Designing an antibody Fv against a HigA family antidote protein

The target is the addiction module antidote protein of the HigA family from Eggerthellaceae: MILVSREPVHPGEFLREDYMPELGLTVATLAKRLGVSRQTVNDIVREKRGLSPEMCLRLGRLFGTTPQFWMNMQSKVDIWDSLALHEDEVMAIEPIEIAAIA

The starting Fv, numbered sequentially along each chain, is: VH: QVQLVQSGAEVKKPGASVKVSCKASGYTFTDYPMHWVRQAPGQGLEWMGYILPKSGTTKYNEKFKGKATMTSDTSASTAYMELSSLRSDDTAVYYCARRDFWDGVLDYWGQGTTVTVSS VL: DIVMTQSPSTLSASVGDRVTITCKASQSIDDLLAWYQQKPGKAPKLLISDAKKLQSGVPSRFSGSGSGTEFTLTISSLQPDDFATYFCQQADSLPLTFGQGTKLEIK

Predicted structure:
Amino acid sequence: MILVSREPVHPGEFLREDYMPELGLTVATLAKRLGVSRQTVNDIVREKRGLSPEMCLRLGRLFGTTPQFWMNMQSKVDIWDSLALHEDEVMAIEPIEIAAIA
Amino acid sequence: QVQLVQSGAEVKKPGASVKVSCKASGYTFTDYPMHWVRQAPGQGLEWMGYILPKSGTTKYNEKFKGKATMTSDTSASTAYMELSSLRSDDTAVYYCARRDFWDGVLDYWGQGTTVTVSS
Amino acid sequence: DIVMTQSPSTLSASVGDRVTITCKASQSIDDLLAWYQQKPGKAPKLLISDAKKLQSGVPSRFSGSGSGTEFTLTISSLQPDDFATYFCQQADSLPLTFGQGTKLEIK
């Protein structure tokens, strides 16, 4: 089993520290451009709310990325957070040897 | 307490250049864009552009491209704006201002630097 | 560019009067509007963000209203300290643009 070895960058941090300042966006203007509430954007950039698949579509459209770019970043965070809560339970699972599939 | 302190007044002749400084304190300088705004005598406020101190990236109002050059020194928490090839219509007060990340207003302003261009 | 148009350009009023300054945007800016006060020889001071949100330390006699393209700044009972020039500014898009200003003169 491959575990995440270090804490991934949260997509909210990436928006707050990189995308938004580079493009001159604020919480208010990003919310307007995405067609969502300011509270939704605020919660995302404060890392209190994860990205839904719909939000990944909106971000991909707005910034000219794939939605998978945002979704992959969120997935790494979700796995990291789940491991922090459930590591003992996960590590107690005995692996089953699975033959390679051709 | 956020404070922006600008360099003193300048008197220049046409064709010269001037570099205005804006020293920030009371916040993490690299966390906020630094904006520049000018005010010609008896006139309104005009947005000139901004610099991102962390990356050095600049964005200019088209009106001031080629006139203004914005730089920063992160180790000194200081933003700079240089005006080149000065003309009499460059006479104005020049402000630095910090833009709030959440609502996009200019929440803190420097005291202003008067640049006078006369022959 | 979004053009911000203020009216009136100059306003004369007496202490205790209720005054209203208006600001029009050339396209919808939702509530992304700020009001600034500037006294002679001083930098602008932020009074109101988001069209209506009074900044800390700003007297409650100041209020803002409006959305979309039309906005107002109201001073409910004018004080001597309110003699200044007032600017609106849209925070919706770059370039940031200001109204031309309203000079409030107290008689």
């Amino acid at each position: 089993m491959i575990l995440v070895s270090r804490e991934p960058v949260h997509p909210g941090e990436f928006l707050r520290e990189d995308y938004m300042p580079e493009l001159g966006l604020t919480v208010a203007t990003l919310a307007k451009r995405l067609g969502v509430s300011r509270q939704t954007v605020n919660d995302i950039v404060r890392e209190k709310r994860g990205l839904s698949p719909e939000m990944c579509l909106r971000l991909g459209r707005l910034f000219g990325t794939t939605p998978q770019f945002w979704m992959n970043m969120q997935s790494k965070v979700d796995i990291w957070d789940s491991l922090a809560l459930h590591e003992d339970e996960v590590m107690a699972i005995e692996p089953i040897e699975i033959a390679a599939i051709a | 307490q956020v404070q922006l302190v600008q360099s003193g007044a300048e008197v220049k002749k046409p064709g010269a250049s001037v570099k205005v400084s804006c020293k920030a304190s009371g916040y993490t300088f690299t966390d906020y864009p630094m904006h520049w705004v000018r005010q010609a005598p008896g006139q309104g406020l005009e947005w000139m552009g901004y610099i991102l101190p962390k990356s050095g990236t600049t964005k200019y109002n088209e009106k001031f491209k080629g006139k203004a050059t914005m730089t920063s020194d992160t180790s000194a928490s200081t933003a700079y704006m240089e005006l080149s090839s000065l003309r009499s219509d460059d006479t104005a007060v020049y402000y630095c201002a910090r833009r709030d990340f959440w609502d996009g207003v200019l929440d803190y302003w420097g005291q202003g630097t008067t640049v006078t261009v006369s022959s | 560019d979004i053009v911000m148009t203020q009216s009136p350009s100059t306003l004369s009023a007496s202490v205790g009067d209720r005054v209203t300054i208006t600001c029009k945007a050339s396209q919808s800016i939702d509530d992304l509007l700020a009001w600034y006060q500037q006294k002679p020889g001083k930098a602008p001071k932020l009074l109101i963000s988001d069209a209506k949100k009074l900044q800390s330390g700003v007297p409650s006699r100041f209020s803002g209203s409006g959305s979309g393209t039309e906005f107002t700044l109201t001073i409910s009972s004018l004080q001597p300290d309110d003699f200044a020039t007032y600017f609106c500014q849209q925070a919706d898009s770059l370039p940031l643009t200001f109204g031309q200003g309203t000079k409030l003169e107290i008689k």

The structures and effects on binding described here are plausible estimates from a prediction model, and none has been measured.

The first candidate carries light-chain I29W in CDR-L1, and the modelled interface deteriorates sharply. Ile29 only grazes target Lys32, and with tryptophan there the complex cannot be placed reliably. The bulky ring may disturb its own loop. The starting Fv remains the working design.

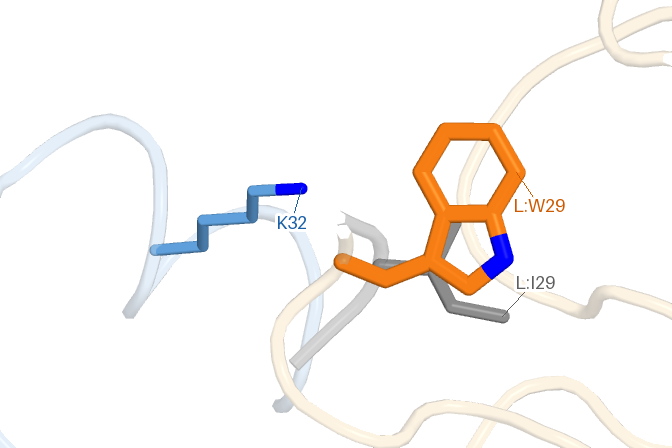
Light-chain I29W is shown with target Lys32, with the old side chain gray, the new one orange and the target blue. Each close-up shows one of several predicted models, with close polar atoms joined by dashes; the text counts only contacts that most of the models share.

Light-chain L94K, in CDR-L3, underperforms in silico by a wide margin. Leu94 lightly brushes target Leu23 and Gly24, whereas the lysine variant has no dependable predicted pose. A charge may be poorly accommodated beside this uncharged patch.

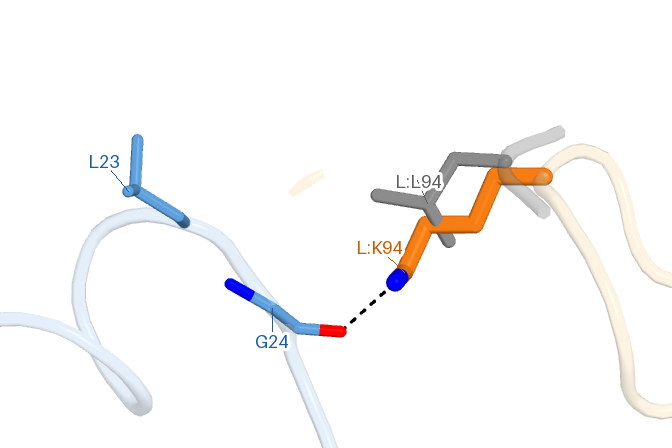
Light-chain L94K is shown with target Leu23 and Gly24.

With light-chain D92A, also in CDR-L3, the candidate is inferior by the score. Asp92 forms a salt bridge with target Lys32, while alanine only just reaches that lysine and target Thr29. Losing the charge pair probably contributes.

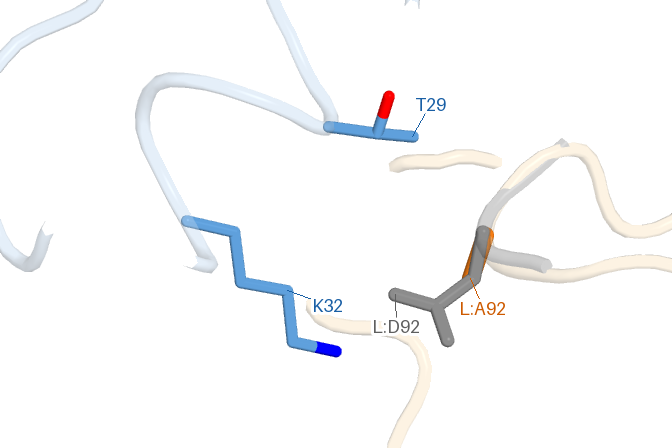
Light-chain D92A appears beside target Thr29 and Lys32.

Heavy-chain L52V shortens a CDR-H2 side chain, and the modelled interface improves. Leucine rests against target Pro21 and Glu22. Valine keeps only the proline contact, but heavy-chain Lys59 gains a hydrogen bond to the Glu22 backbone. The smaller residue may let the loop settle better against this helix. Val52 enters the working design.

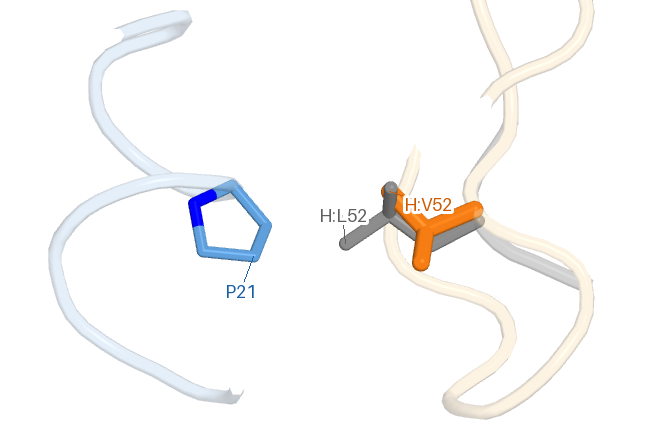
Heavy-chain L52V is shown with target Pro21, with the old binder laid onto the new pose.

Heavy-chain Y50F, in CDR-H2, performs about the same as the working design and is not kept. Removing the hydroxyl costs hydrogen bonds to the backbone of target Pro21 and Gly24, and the heavy-chain Lys59 bond also disappears. The ring still lies against Gly24, which suggests that packing matters more here than those bonds.

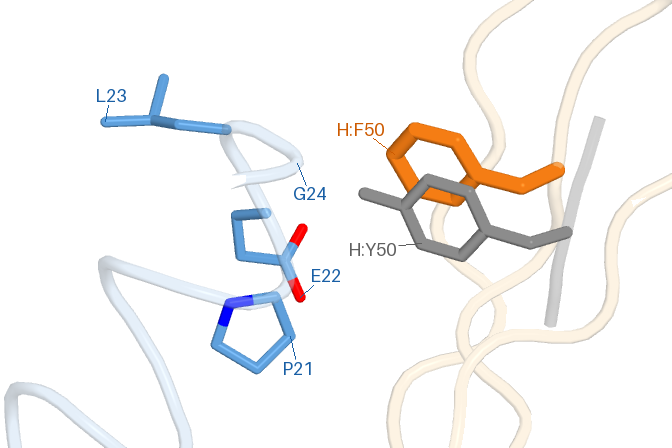
Heavy-chain Y50F is drawn with target Pro21 through Gly24.

The CDR-L3 replacement light-chain L94H underperforms in silico. In the working design Leu94 now sits against target Gly24, and histidine does too, so the contacts do not explain the difference. Together with the lysine result, this suggests a preference for a nonpolar side chain.

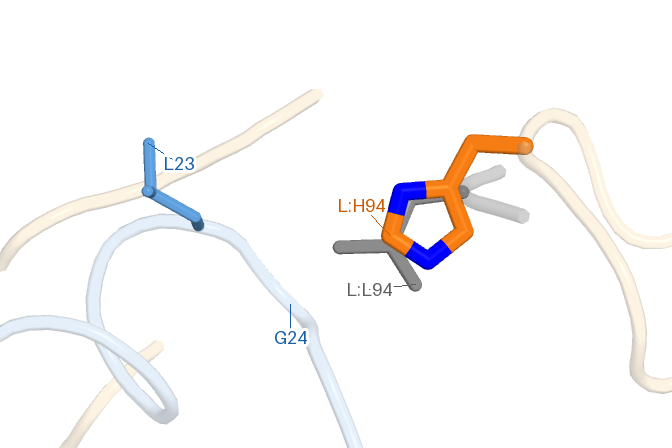
Light-chain L94H appears with target Leu23 and Gly24.

Heavy-chain D103S, in CDR-H3, is roughly level by the score. Aspartate makes only glancing contact with target Thr26, Ala28 and Arg38, and serine still skims the first two. The charge seems to contribute little, and Asp103 stays.

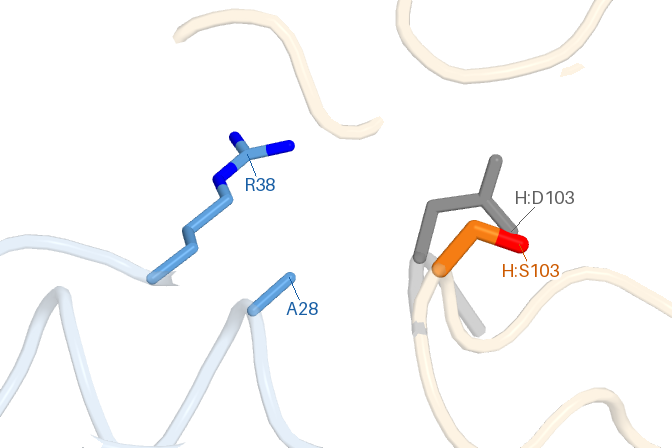
Heavy-chain D103S is shown beside target Ala28 and Arg38.

The candidate with heavy-chain W102D, in CDR-H3, outperforms the working design in silico. Tryptophan lies against target Val27, Arg38 and Asn42. Aspartate gives up that packing, keeps the backbone-to-backbone hydrogen bond with target Ala28, and adds one from its backbone to target Thr26. A small acid plausibly suits this arginine-rich surface better than a large aromatic ring does. Asp102 is carried forward.

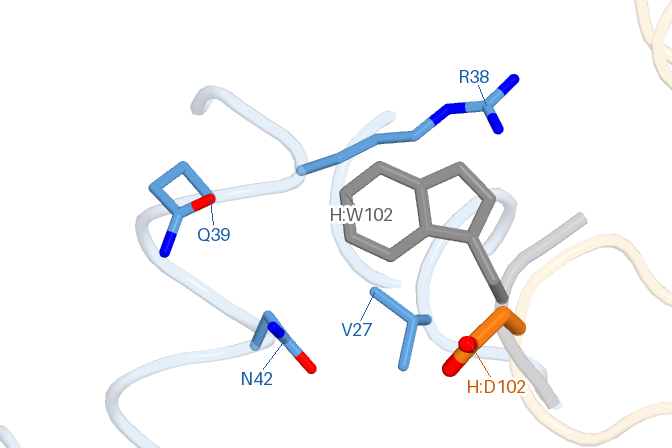
Heavy-chain W102D is drawn with target Val27, Arg38, Gln39 and Asn42.

With heavy-chain Y50V in CDR-H2, the modelled interface deteriorates. Tyrosine hydrogen bonds to the target backbone and covers Gly24, while valine makes no lasting contact. Since phenylalanine is tolerated, the likely loss is the reach and flat surface of the ring, which can lie close to a glycine.

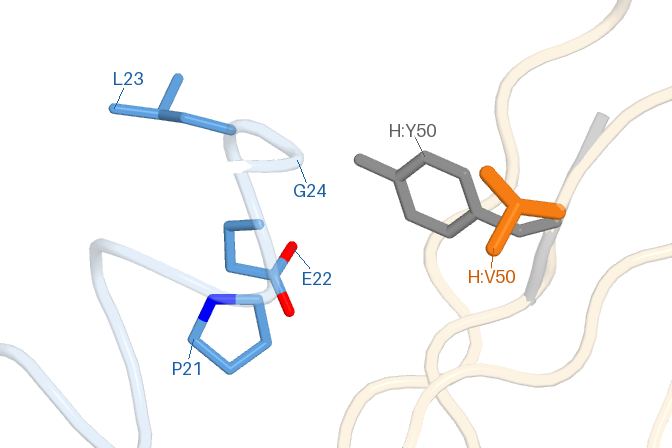
Heavy-chain Y50V appears with target Pro21 through Gly24.

Light-chain D30W, in CDR-L1, makes little difference in silico and is set aside. Aspartate both leans on target Lys32 and pairs with its charge, whereas tryptophan retains only the packing. Contact between the ring and the lysine's hydrocarbon stem may make up for the salt bridge.

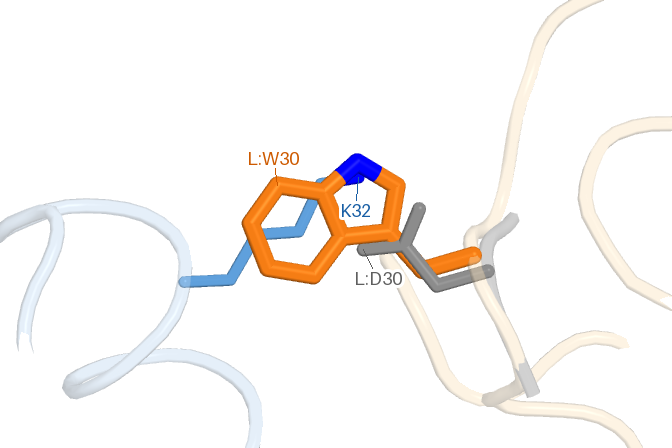
Light-chain D30W is shown beside target Lys32.

Light-chain D92E lengthens a CDR-L3 acid by one methylene group and is far inferior by the score. The salt bridge with target Lys32 survives. Elsewhere, heavy-chain Ser55 loses its hydrogen bond to target Glu22, and heavy-chain Lys54 gains packing against target Glu17. The longer side chain may shift the whole Fv, though these contacts hardly account for so large a drop.

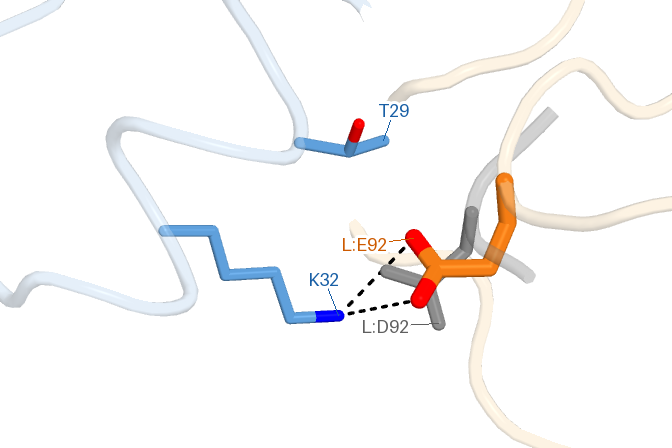
Light-chain D92E is drawn with target Thr29 and Lys32.

Heavy-chain T57D, in CDR-H2, comes out about even with the working design. Threonine touches and hydrogen bonds to target Glu22. Aspartate instead puts a like charge near it, and the heavy-chain Ser55 bond to Glu22 is lost. New packing of heavy-chain Lys54 on target Glu17 and heavy-chain Phe101 on target Val45 may compensate. Thr57 is retained.

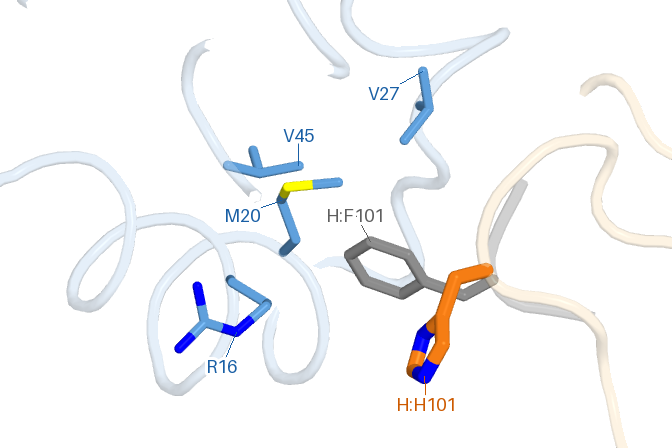
Heavy-chain T57D appears beside target Glu22.

The CDR-H3 replacement heavy-chain F101H underperforms in silico. Phenylalanine nestles against target Arg16, Met20 and Val27. Histidine preserves the main-chain hydrogen bond with Val27 but loses the packing, probably because its smaller, more polar ring is a poor match for this largely hydrophobic patch.

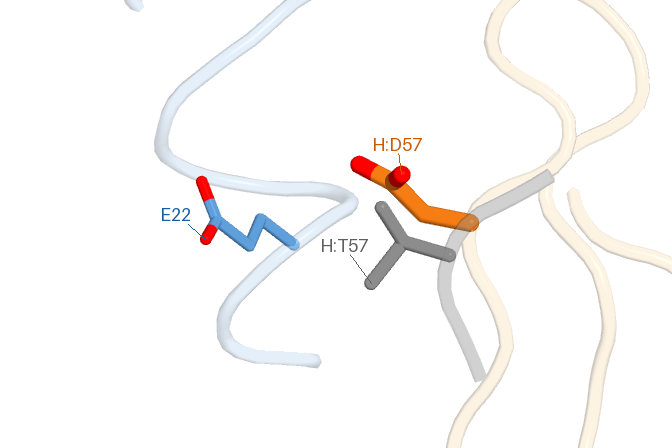
Heavy-chain F101H is shown with target Arg16, Met20, Val27 and Val45.

Heavy-chain F101G removes that side chain altogether, and the modelled interface deteriorates. Again the main-chain bond with target Val27 persists without the packing. A new hydrogen bond from heavy-chain Tyr50 to the backbone of target Glu22 does not make up the loss. Both replacements point to the value of the phenyl ring.

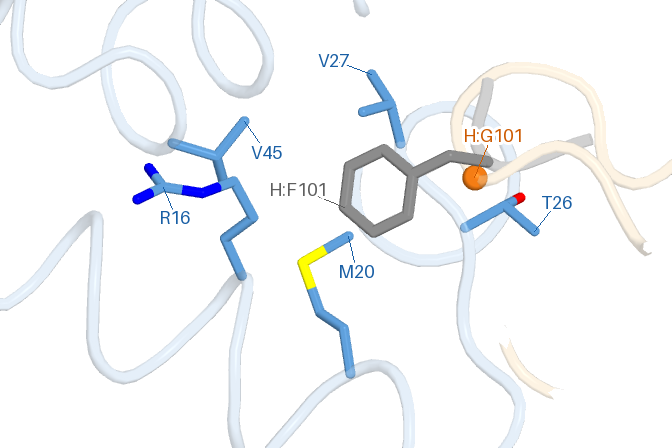
Heavy-chain F101G is drawn with target Arg16, Met20, Thr26, Val27 and Val45.

Light-chain D92L, in CDR-L3, is inferior by the score. Leucine contacts target Lys32 but cannot form the salt bridge. Added packing, of heavy-chain Phe101 on target Val45 and light-chain Leu32 on target Ala28, is not enough to offset this. The alanine, glutamate and leucine results together suggest that position 92 needs both a negative charge and a short reach.

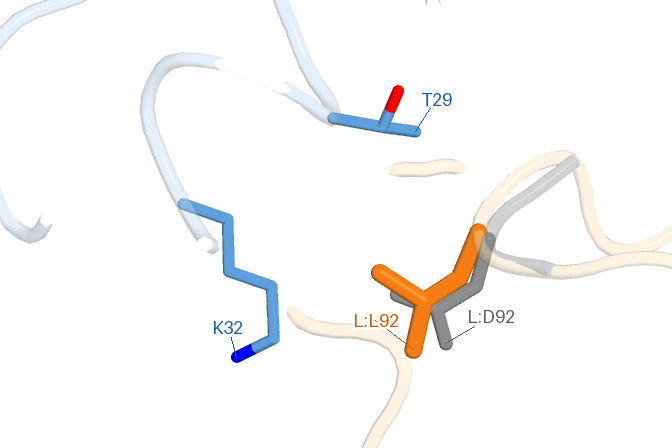
Light-chain D92L appears with target Thr29 and Lys32.

With heavy-chain P33N in CDR-H1, the modelled interface improves. The original proline scarcely meets target Pro21, whereas asparagine presses against it and hydrogen bonds to its backbone. Heavy-chain Tyr50 meanwhile moves a bond from the backbone of target Pro21 to that of Glu22. Carbonyls at the end of a helix often lack partners, which may be why an amide donor suits this spot. Asn33 joins the working design.

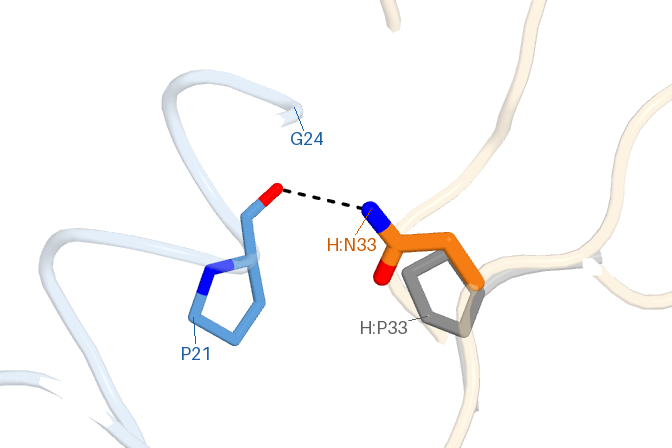
Heavy-chain P33N is shown with target Pro21 and Gly24.

Heavy-chain R99L, in CDR-H3, underperforms in silico and is not adopted. Arginine donates a hydrogen bond to the backbone of target Gly24. Leucine has no side-chain donor and only grazes target Thr26, so the missing bond is the likely cause.

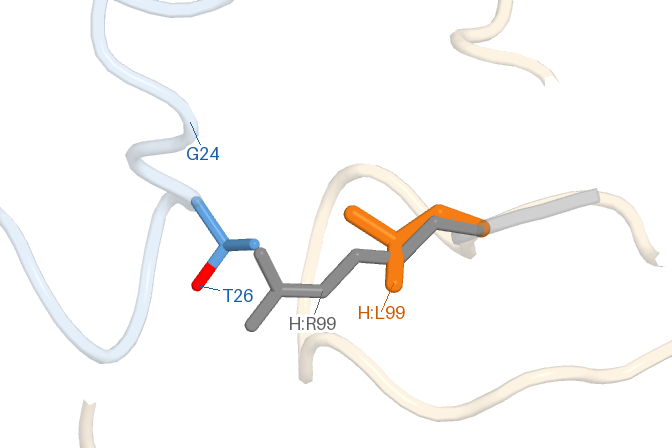
Heavy-chain R99L is drawn with target Gly24 and Thr26.

The best design overall combines heavy-chain P33N, L52V and W102D with the original light chain. It is far superior to the start by the score, and its interface is predicted with confidence. In this model, heavy-chain Asp102 forms a salt bridge with target Arg46 and main-chain hydrogen bonds with target Val27 and Ala28.

Its sequence is: VH: QVQLVQSGAEVKKPGASVKVSCKASGYTFTDYNMHWVRQAPGQGLEWMGYIVPKSGTTKYNEKFKGKATMTSDTSASTAYMELSSLRSDDTAVYYCARRDFDDGVLDYWGQGTTVTVSS VL: DIVMTQSPSTLSASVGDRVTITCKASQSIDDLLAWYQQKPGKAPKLLISDAKKLQSGVPSRFSGSGSGTEFTLTISSLQPDDFATYFCQQADSLPLTFGQGTKLEIK

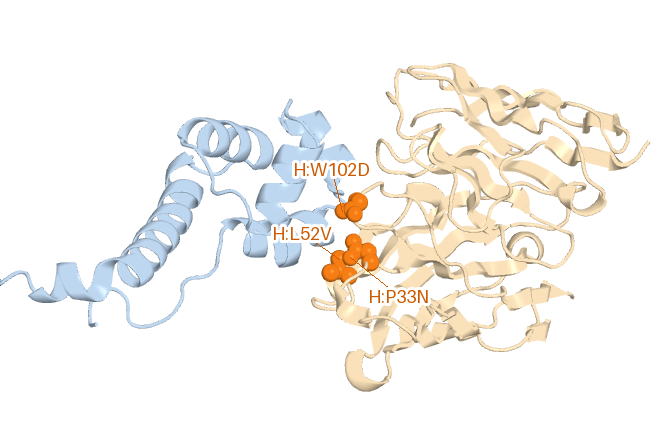
The whole final complex has the target in pale blue, the binder in pale orange and the side chains that differ from the start as orange spheres.

Against this target, the predictions favor a heavy chain that engages the exposed backbone from target Pro21 to Gly24, where a helix gives way to a loop. That means hydrogen bond donors at heavy-chain Asn33 and Arg99, an aromatic ring at position 50 and a compact valine at 52. Heavy-chain Phe101 supplies hydrophobic packing against target Arg16, Met20 and Val27, and aspartate is preferred to tryptophan at heavy-chain 102.

On the light chain, the predictions favor aspartate at position 92, facing target Lys32. Light-chain Asp31 and Asp50 pair with target Arg38, although no candidate tests them. Light-chain 30 and heavy-chain 57 and 103 each tolerate the one replacement tried. The changes to avoid, as modelled, are great bulk at light-chain 29, polar or charged residues at light-chain 94, a longer or uncharged side chain at light-chain 92, and loss of the ring at heavy-chain 50, the arginine at 99 or the phenylalanine at 101.